Designing a minibinder for an Imm50 family immunity protein

A phenylalanine sits on a strand of our target, offering an aromatic ring at a site otherwise rich in polar and charged side chains. The target is an Imm50 family immunity protein from an unclassified Clostridium, possibly a single domain of it, and the binder is a 67-residue miniprotein.

Target sequence: MFTWYDCLDNNKFLITLYNSVPMLGEVQITKLAISDSGNRITIAFKMPFYPESPPKKWKERNYNSAMLELDFFAISMLNINANTNYYIGNIEIKRTENQLIDITISGNINVQFQAESGLIQSVEGYILRSE

Starting binder: MRIRVPASATKEEVAEAVRRAFGASSPVKLMPRNRLRLRYALIDGRLYRVRVEQDGDDLVLDVEPER

Predicted starting complex, target first:
């Protein structure tokens, strides 16, 4: 499998954080936004596990979790179907033979769309309290 | 930042003008499709909003950080 982040701009920092960047199975989706009159979709989610190789700044702040925000541009074929108010799903991102990006979320929310470009907008550490 | 380019400028010429104005080390990527004159540019890994207005034979680009 070619990895889900290969077709996204700004993927270098993400690659440095993990020995192997995880597949996005059963991730908690914290944001799904349609903006710019339907030309932009933002997906934010909690990574399946904390990086093995976090930056010094994250270590100093005692972060234990990582949040990603992805942006997609020039959207087509958008379908969203959800029955709940708490979203967990498998995120698949792959380049099509037409050089588009095909994004699918499967779970208790189902999302499908295509985009011309995709971007890792941010990779941020934070503290998830679990006591 | 405000950047002026000829109205006849190609997409490639606009991207290069933005690169020069910001002193960017890599080519600027203008993100696709912006029907409301609102475009996005990726400049050295950071997303910017680009508003485009025509002023006679020129386009005036108002380029601001998106975040």
């Amino acid at each position: 499998m070619f990895t889900w982040y290969d077709c996204l701009d700004n993927n270098k920092f993400l690659i440095t954080l993990y020995n192997s960047v995880p597949m996005l199975g059963e991730v908690q989706i914290t944001k799904l936004a349609i903006s710019d009159s339907g030309n932009r979709i933002t997906i934010a989610f909690k990574m399946p596990f904390y990086p093995e190789s976090p930056p010094k700044k994250w270590k100093e702040r005692n972060y234990n979790s990582a949040m990603l925000e992805l942006d997609f541009f020039a959207i087509s074929m958008l379908n969203i179907n959800a029955n709940t108010n708490y979203y967990i799903g498998n995120i698949e991102i792959k380049r099509t033979e037409n050089q588009l990006i095909d994004i699918t979320i499967s779970g208790n929310i189902n999302v499908q769309f295509q985009a011309e470009s995709g971007l890792i907008q941010s990779v941020e550490g934070y503290i998830l309290r679990s006591e | 930042m405000r950047i002026r380019v000829p109205a006849s400028a190609t997409k490639e010429e606009v991207a290069e003008a933005v690169r020069r104005a910001f002193g960017a080390s890599s080519p600027v990527k203008l993100m696709p499709r912006n029907r409301l004159r609102l475009r996005y540019a990726l400049i050295d890994g950071r997303l910017y909003r680009v508003r485009v207005e025509q002023d006679g034979d020129d386009l005036v680009l108002d380029v601001e950080p998106e975040r």

At the outset, the binder's Met31, Pro32, Tyr40 and Leu47 surround that ring, the target's Phe73. Farther out, binder Lys29, Glu66 and Arg67 form salt bridges with target Asp9, Arg40 and Glu69, respectively.

Every structure and outcome here is computed, not measured. Each trial mutates the binder and is judged against the reference, the best design so far.

Trial 1. Problem: What would you expect Leu47Arg to do to binding? Solution: Probably weaken it. Leu47, on the binder's third strand, rests against the target's Phe73 and Leu119. With arginine there, the binder cannot be placed reliably. A charge is likely a poor match for this hydrophobic patch, and leucine stays.

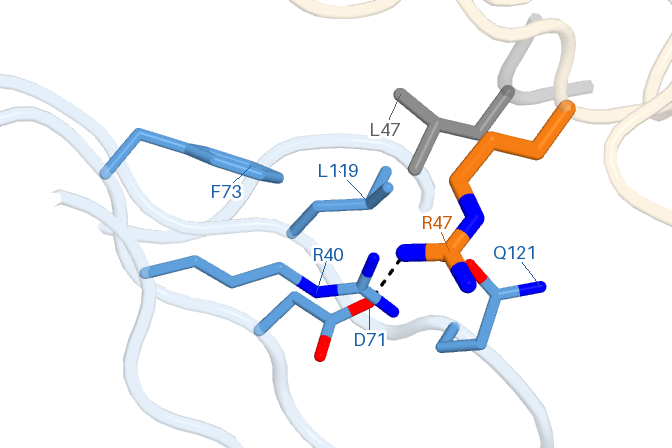
Leu47Arg, with the old side chain in gray, the new one in orange, and target residues including Phe73 and Leu119 in blue. These views use one predicted model apiece and draw its polar contacts as dashes; the text goes by what most predictions agree on, which may be fewer bonds.

Trial 2. Problem: Would Pro32Ser be worth keeping? Solution: Yes, predicted binding improves greatly, and this becomes the reference. The loop proline lay against target Phe73, Ala74, Glu116 and Ser117; serine leaves the ring and only grazes the rest. The binder shifts, however. Its Met31 now touches and makes a backbone hydrogen bond to target Ser117, and its Arg33 hydrogen-bonds to the backbone of target Asn98. Binder Tyr40 gives up its hydrogen bond to target Arg40, and binder Arg67 lets go of target Glu69 and Gln121. Removing the rigid proline plausibly lets the loop settle into a better fit.

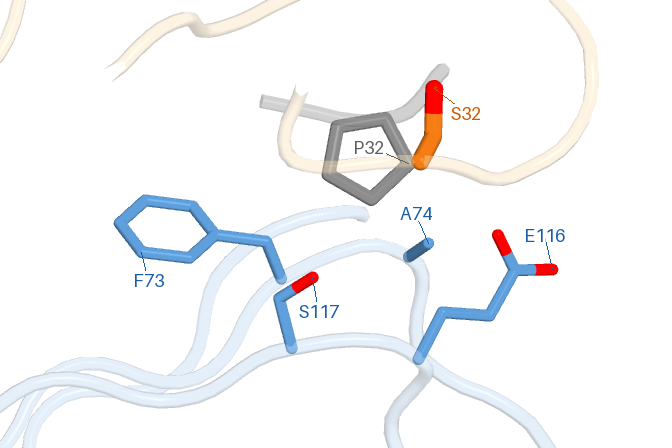
Pro32Ser beside target Phe73, Ala74, Glu116 and Ser117.

Trial 3. Problem: Is the predicted effect of Tyr40Arg enhancing, neutral or detrimental? Solution: Strongly detrimental. Tyr40, on the binder's second strand, hydrogen-bonds to target Asp36 and lies against Asp36, Arg40 and Phe73. Arginine forms a salt bridge with Asp36 and still touches Phe73, but brings a positive charge close to the target's own Arg40. Repulsion and the missing aromatic ring probably outweigh the new bridge, so tyrosine remains.

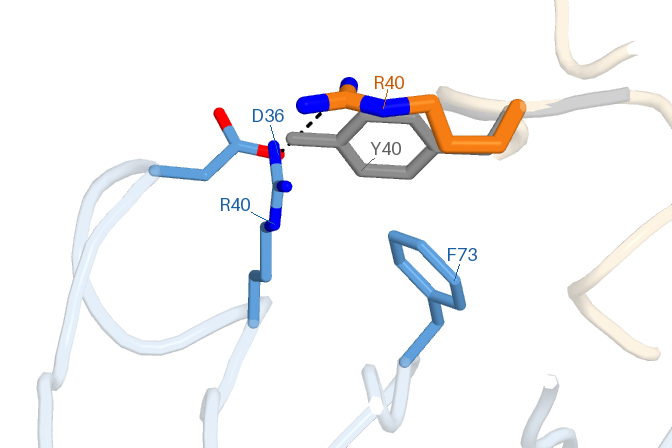
Binder mutation Tyr40Arg among target Asp36, Arg40 and Phe73.

Trial 4. Problem: What should Arg33Asn/Leu42His do to binding strength? Solution: It is predicted to weaken it, so neither is kept. In the binder's loop, asparagine retains Arg33's contact and backbone hydrogen bond with target Glu116 but falls short of Asn98 and Leu100. On the second strand, Leu42 touched target Asp9, whereas histidine hydrogen-bonds to it and touches Asn10 and Leu119. Binder Met31 gains contact with target Leu119, and binder Ser32 a hydrogen bond to Glu116. Yet binder Lys29 loses its bridge to Asp9, and binder Gly45 its backbone bond to Asn10. Either mutation could be responsible.

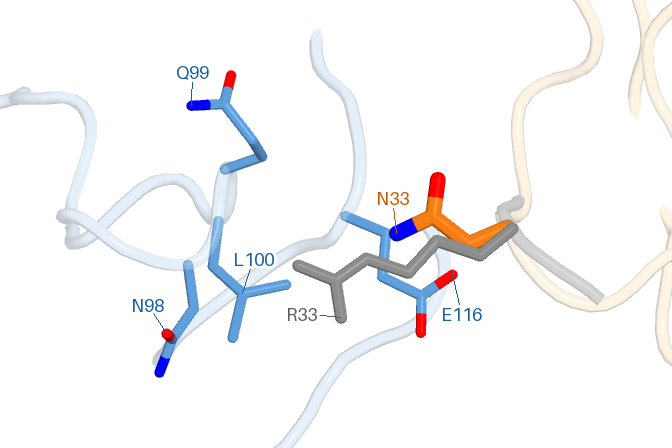
Arg33Asn with target Asn98, Gln99, Leu100 and Glu116.

Trial 5. Problem: If we adopt Arg39Leu/Tyr40Gln, does it pay? Solution: No, modelled binding declines sharply and the reference stands. Arg39, in a binder loop, touches target Asn39 and forms a salt bridge with Asp36, the same aspartate that binder Tyr40 engages. Leucine has no charge, glutamine has no ring, and no dependable complex emerges. Disturbing both partners of Asp36 may be too much, though we cannot apportion the loss.

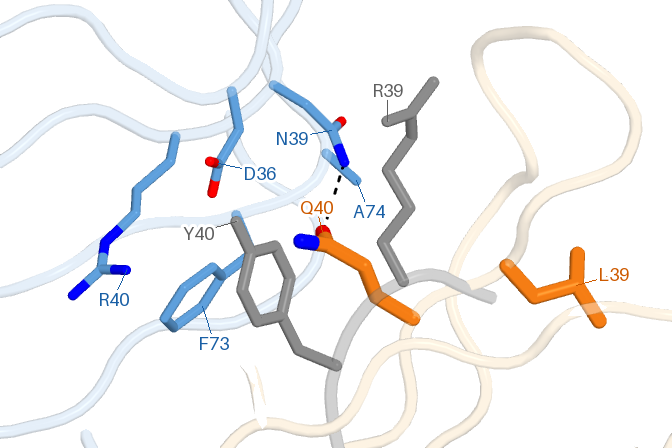
Arg39Leu/Tyr40Gln near target Asp36, Asn39, Arg40 and Phe73.

Trial 6. Problem: How would you classify Arg33Tyr/Leu47Gln? Solution: Strongly detrimental in the prediction, and we discard it. Binder Arg33 reached target Asn98, Leu100 and Glu116, while binder Leu47 covered Phe73 and Leu119. The variant's placement is too uncertain to read new contacts. Polar glutamine may suit the hydrophobic patch as poorly as arginine did, but the tyrosine could also contribute.

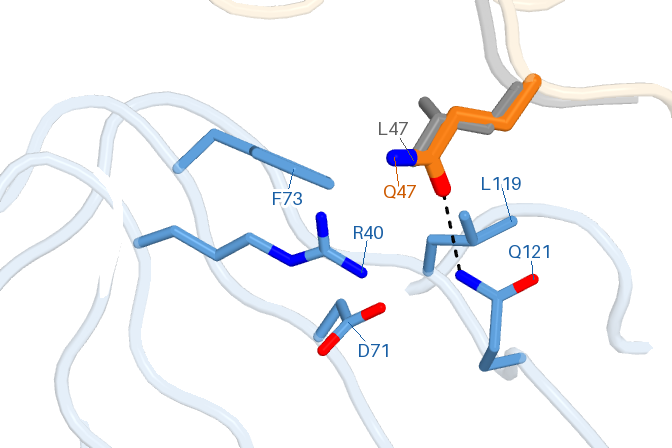
Leu47Gln facing target Phe73 and Leu119.

Trial 7. Problem: What do you expect of Arg39Tyr? Solution: Much weaker predicted binding, so arginine stays. Tyrosine holds no lasting contact with the target, giving up the Asp36 salt bridge and the contact with Asn39. Binder Met31 also loses its bond to target Ser117, and binder Arg33 its hold on Asn98 and Leu100. Arg33 touches target Ala74 instead, and binder Arg67 pairs with Glu69 while nearing the like-charged Arg40. This single mutation suggests that Arg39 steadies the interface beyond its own neighbors.

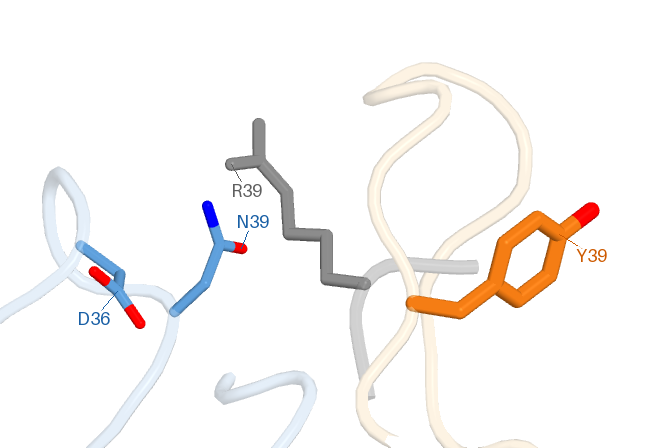
Arg39Tyr beside target Asp36 and Asn39.

Trial 8. Problem: Is Arg33Val/Arg39Met worth adopting? Solution: No, computed binding falls steeply. These binder loop arginines lay against target Glu116 and Asp36, respectively, and their hydrophobic replacements yield no trustworthy arrangement of the two proteins. Lost charge complementarity is a reasonable inference, although their separate effects are unknown. Both arginines stay.

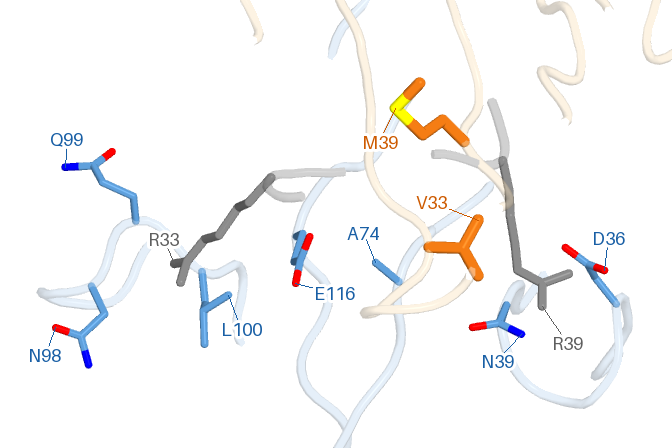
Arg33Val/Arg39Met laid onto the earlier design's pose, near target Asp36, Asn39, Asn98, Leu100 and Glu116.

Trial 9. Problem: Does Arg33Gln/Tyr40Glu enhance predicted affinity, harm it or leave it alone? Solution: It harms it greatly and is dropped. The binder's position becomes uncertain. Glutamine shortens and neutralizes the side chain that reached target Asn98 and Leu100. Glutamate might complement target Arg40, but it would also face the negative Asp36 and offer Phe73 no ring. Either mutation, or both, may account for the loss.

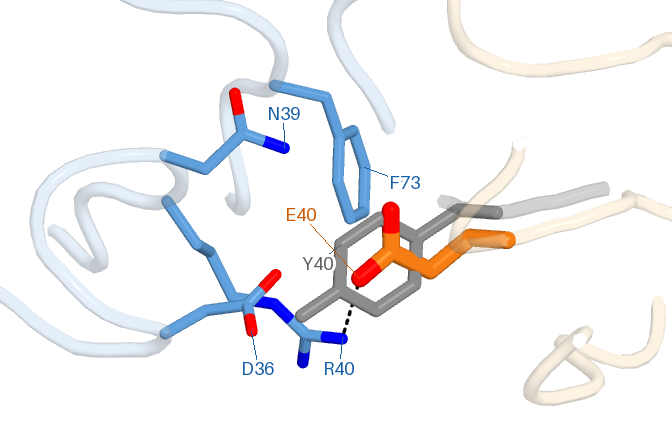
Tyr40Glu among target Asp36, Asn39, Arg40 and Phe73.

Trial 10. Problem: What might Met31Ile do to binding? Solution: Probably weaken it greatly, so methionine is retained. This binder loop residue touches target Phe73 and Ser117 and bonds to Ser117 through its backbone. Isoleucine is also hydrophobic, yet gives no convincing bound structure. Branching next to the backbone may prevent the fit that slender, flexible methionine achieves.

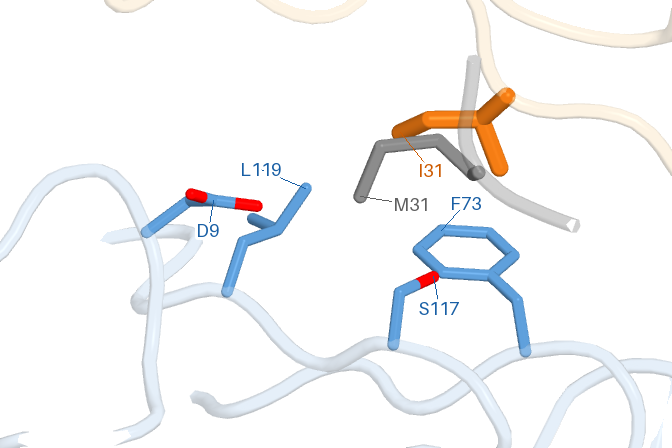
Met31Ile near target Phe73, Ser117 and Leu119.

Trial 11. Problem: Would Asn34Asp be worth keeping? Solution: Not especially; predicted binding barely changes, and the reference stands. Neither residue at this binder loop position keeps in touch with the target. Binder Arg67 gains a salt bridge to target Glu69 and contact with Gln121, without evident benefit.

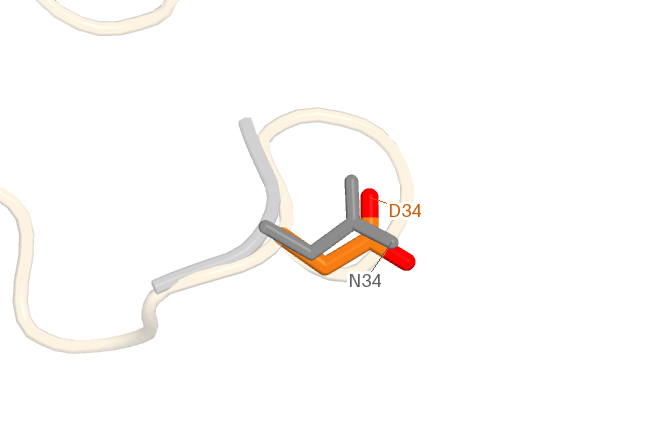
Asn34Asp, with no target residue near enough to draw.

Trial 12. Problem: Where would you place Ile43Val: enhancing, neutral or detrimental? Solution: Neutral in the model, and it is not carried forward. This position on the binder's second strand makes no sustained target contact before or after. Both side chains suit a strand, so trimming one carbon plausibly matters little.

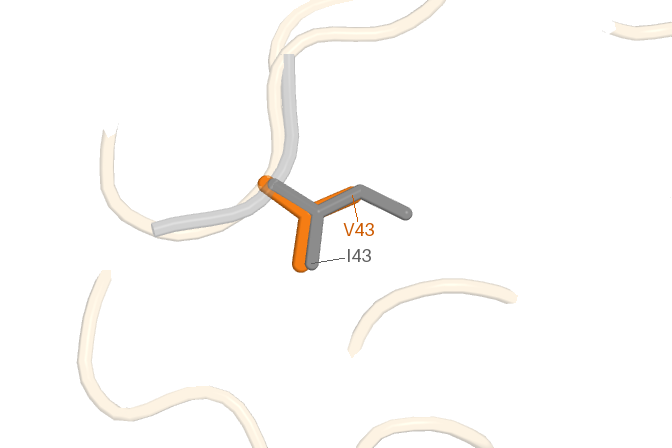
Ile43Val, with no target residue within drawing range.

Trial 13. Problem: What would you expect from Asn34Asp/Glu66Asp? Solution: Stronger predicted binding, and the pair enters the reference. Binder Asp34 still has no steady target partner. Near the binder's C-terminus, Asp66 keeps the salt bridge that glutamate made with target Arg40, while binder Arg49 no longer sits close to that like charge. Eased repulsion may help. Since Asn34Asp alone was neutral, the gain points to the shorter acid at position 66 or to the combination.

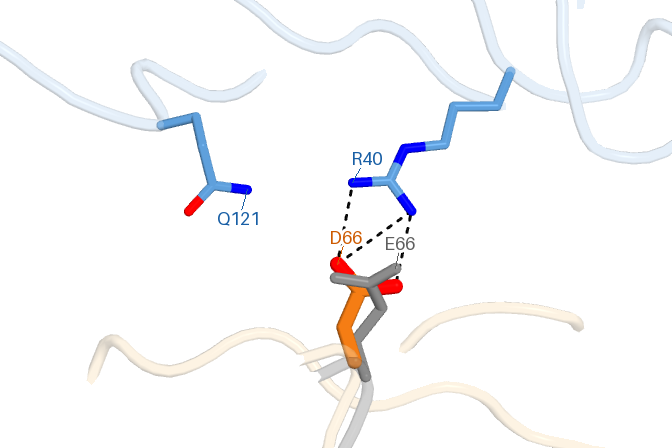
Glu66Asp beside target Arg40 and Gln121.

Trial 14. Problem: Should we adopt Tyr40Gln/Leu42Ala? Solution: No, binding is expected to decline severely. On the binder's second strand, Tyr40 spanned target Asp36, Arg40 and Phe73, and Leu42 touched Asp9 and Leu119. With both made smaller, the model finds no secure placement. The strand probably loses too much contact surface, though neither mutation is isolated here.

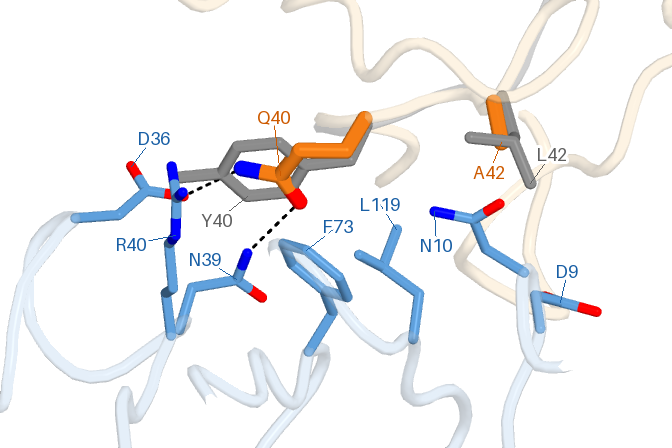
Tyr40Gln/Leu42Ala facing target Asp9, Asp36, Arg40, Phe73 and Leu119.

Trial 15. Problem: How would you classify the predicted effect of Tyr40Ile? Solution: Strongly detrimental, so tyrosine stays. Isoleucine cannot hydrogen-bond to target Asp36 through its side chain or lay a flat face against Arg40 and Phe73, and the complex is left unresolved. Taken with the arginine, glutamine and glutamate variants, this suggests that neither hydrophobicity nor polarity alone replaces a ring tipped with a hydroxyl.

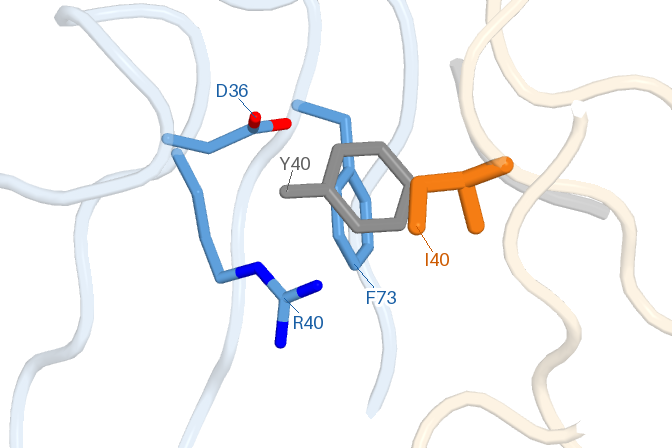
Tyr40Ile among target Asp36, Arg40 and Phe73.

Trial 16. Problem: What, if anything, should Ala41Val do to binding? Solution: Probably strengthen it, and valine joins the reference. Neither side chain makes steady contact with the target, so contacts do not explain the gain. Valine favors strands and might stabilize the binder's second strand between Tyr40 and Leu42, but that is conjecture.

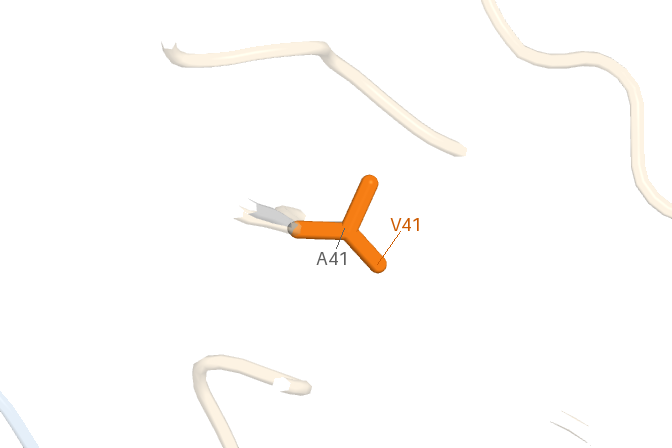
Ala41Val, with no target residue close enough to show.

Trial 17. Problem: Does Leu47Phe earn a place in the design? Solution: No, predicted binding drops greatly. Phenylalanine touches target Phe73 and Leu119, just as leucine did. Binder Leu42 gains contact with target Asn10, but binder Tyr40 no longer rests against target Arg40. The larger ring may crowd its neighbors; together with the arginine and glutamine variants, it suggests that this position needs the right size as well as hydrophobicity.

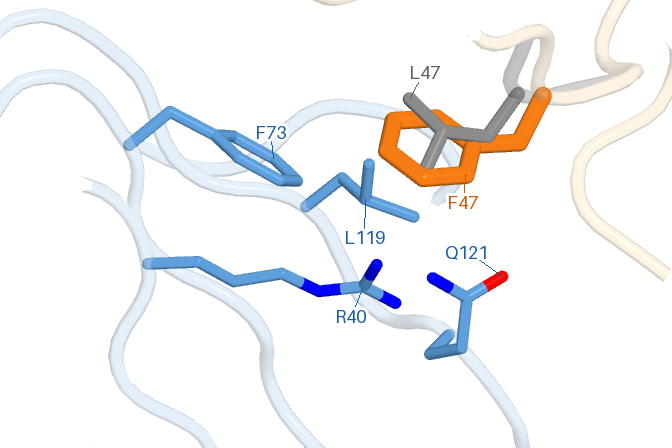
Leu47Phe near target Arg40, Phe73, Leu119 and Gln121.

Trial 18. Problem: Is Ser32His/Arg67His enhancing, neutral or detrimental? Solution: Neutral by prediction, so the reference is unchanged. Binder Ser32 only brushed target Ala74 and Glu116, whereas histidine settles against Ala74. At the binder's tip, His67 gives up arginine's salt bridge with target Glu69 and contact with Gln121, but also sheds its repulsion with Arg40. These effects may cancel, or each may be small.

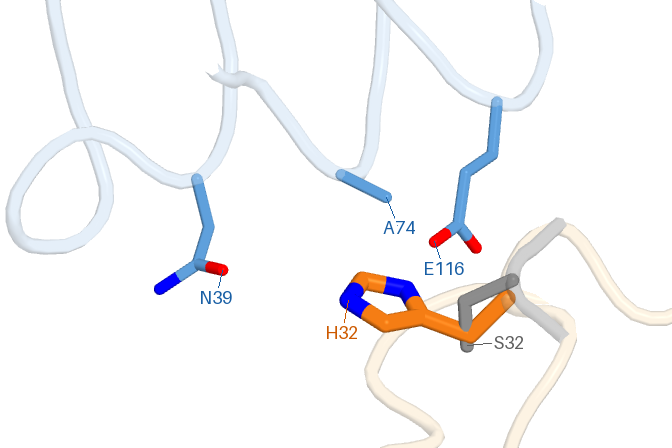
Ser32His near target Asn39, Ala74 and Glu116.

Trial 19. Problem: What would you expect Arg39Leu/Asp66Arg to do? Solution: Probably weaken binding greatly, and neither is kept. Leucine cannot continue the binder's salt bridge with target Asp36, and arginine replaces the acidic partner of target Arg40 with a like charge. No credible bound arrangement results. Either mutation could be enough to explain this.

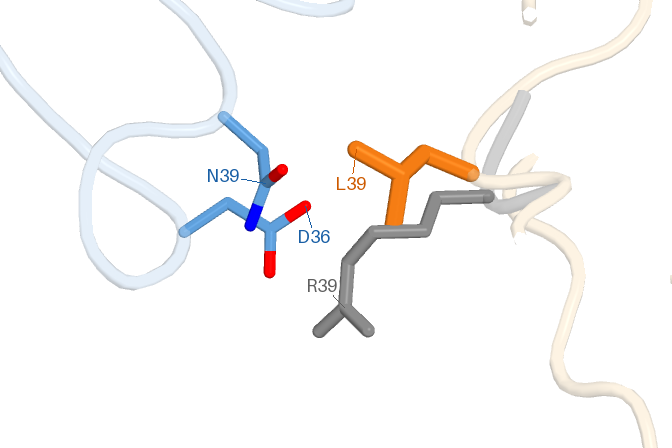
Arg39Leu laid onto the earlier design's pose, beside target Asp36 and Asn39.

The best design comes from trial 16 and carries Pro32Ser/Asn34Asp/Ala41Val/Glu66Asp. It is predicted to bind far better than the starting design, with a confidently modelled interface.

Final binder: MRIRVPASATKEEVAEAVRRAFGASSPVKLMSRDRLRLRYVLIDGRLYRVRVEQDGDDLVLDVEPDR

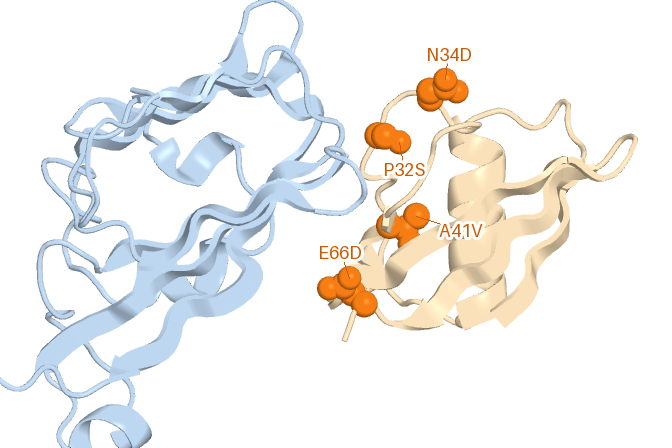
The whole final complex, with the target in pale blue, the binder in pale orange, and side chains that differ from the start as orange spheres.

What, then, does this target want? Around its Phe73, the predictions favor a flexible methionine at binder position 31, a leucine at 47 that also meets target Leu119, and a tyrosine at 40 that lies against target Arg40 and hydrogen-bonds to Asp36. Around that center they favor matched charges: binder Arg39 for target Asp36, and an acid at binder 66, aspartate in the best design, for target Arg40. Binder Arg33 reaches target Asn98, Gln99, Leu100 and Glu116 and appears worth preserving, though it was only replaced alongside other mutations. Binder Lys29 and Leu42 meet target Asp9, with Lys29 untested and Leu42 never mutated alone.

The predictions also favor serine over proline at binder position 32 and valine over alanine at 41, though neither makes substantial target contact. They argue against isoleucine at 31, a charged or bulkier residue at 47, removing the charge at 39, and trading the ring at 40 for any of the alternatives tried, even one that adds a salt bridge.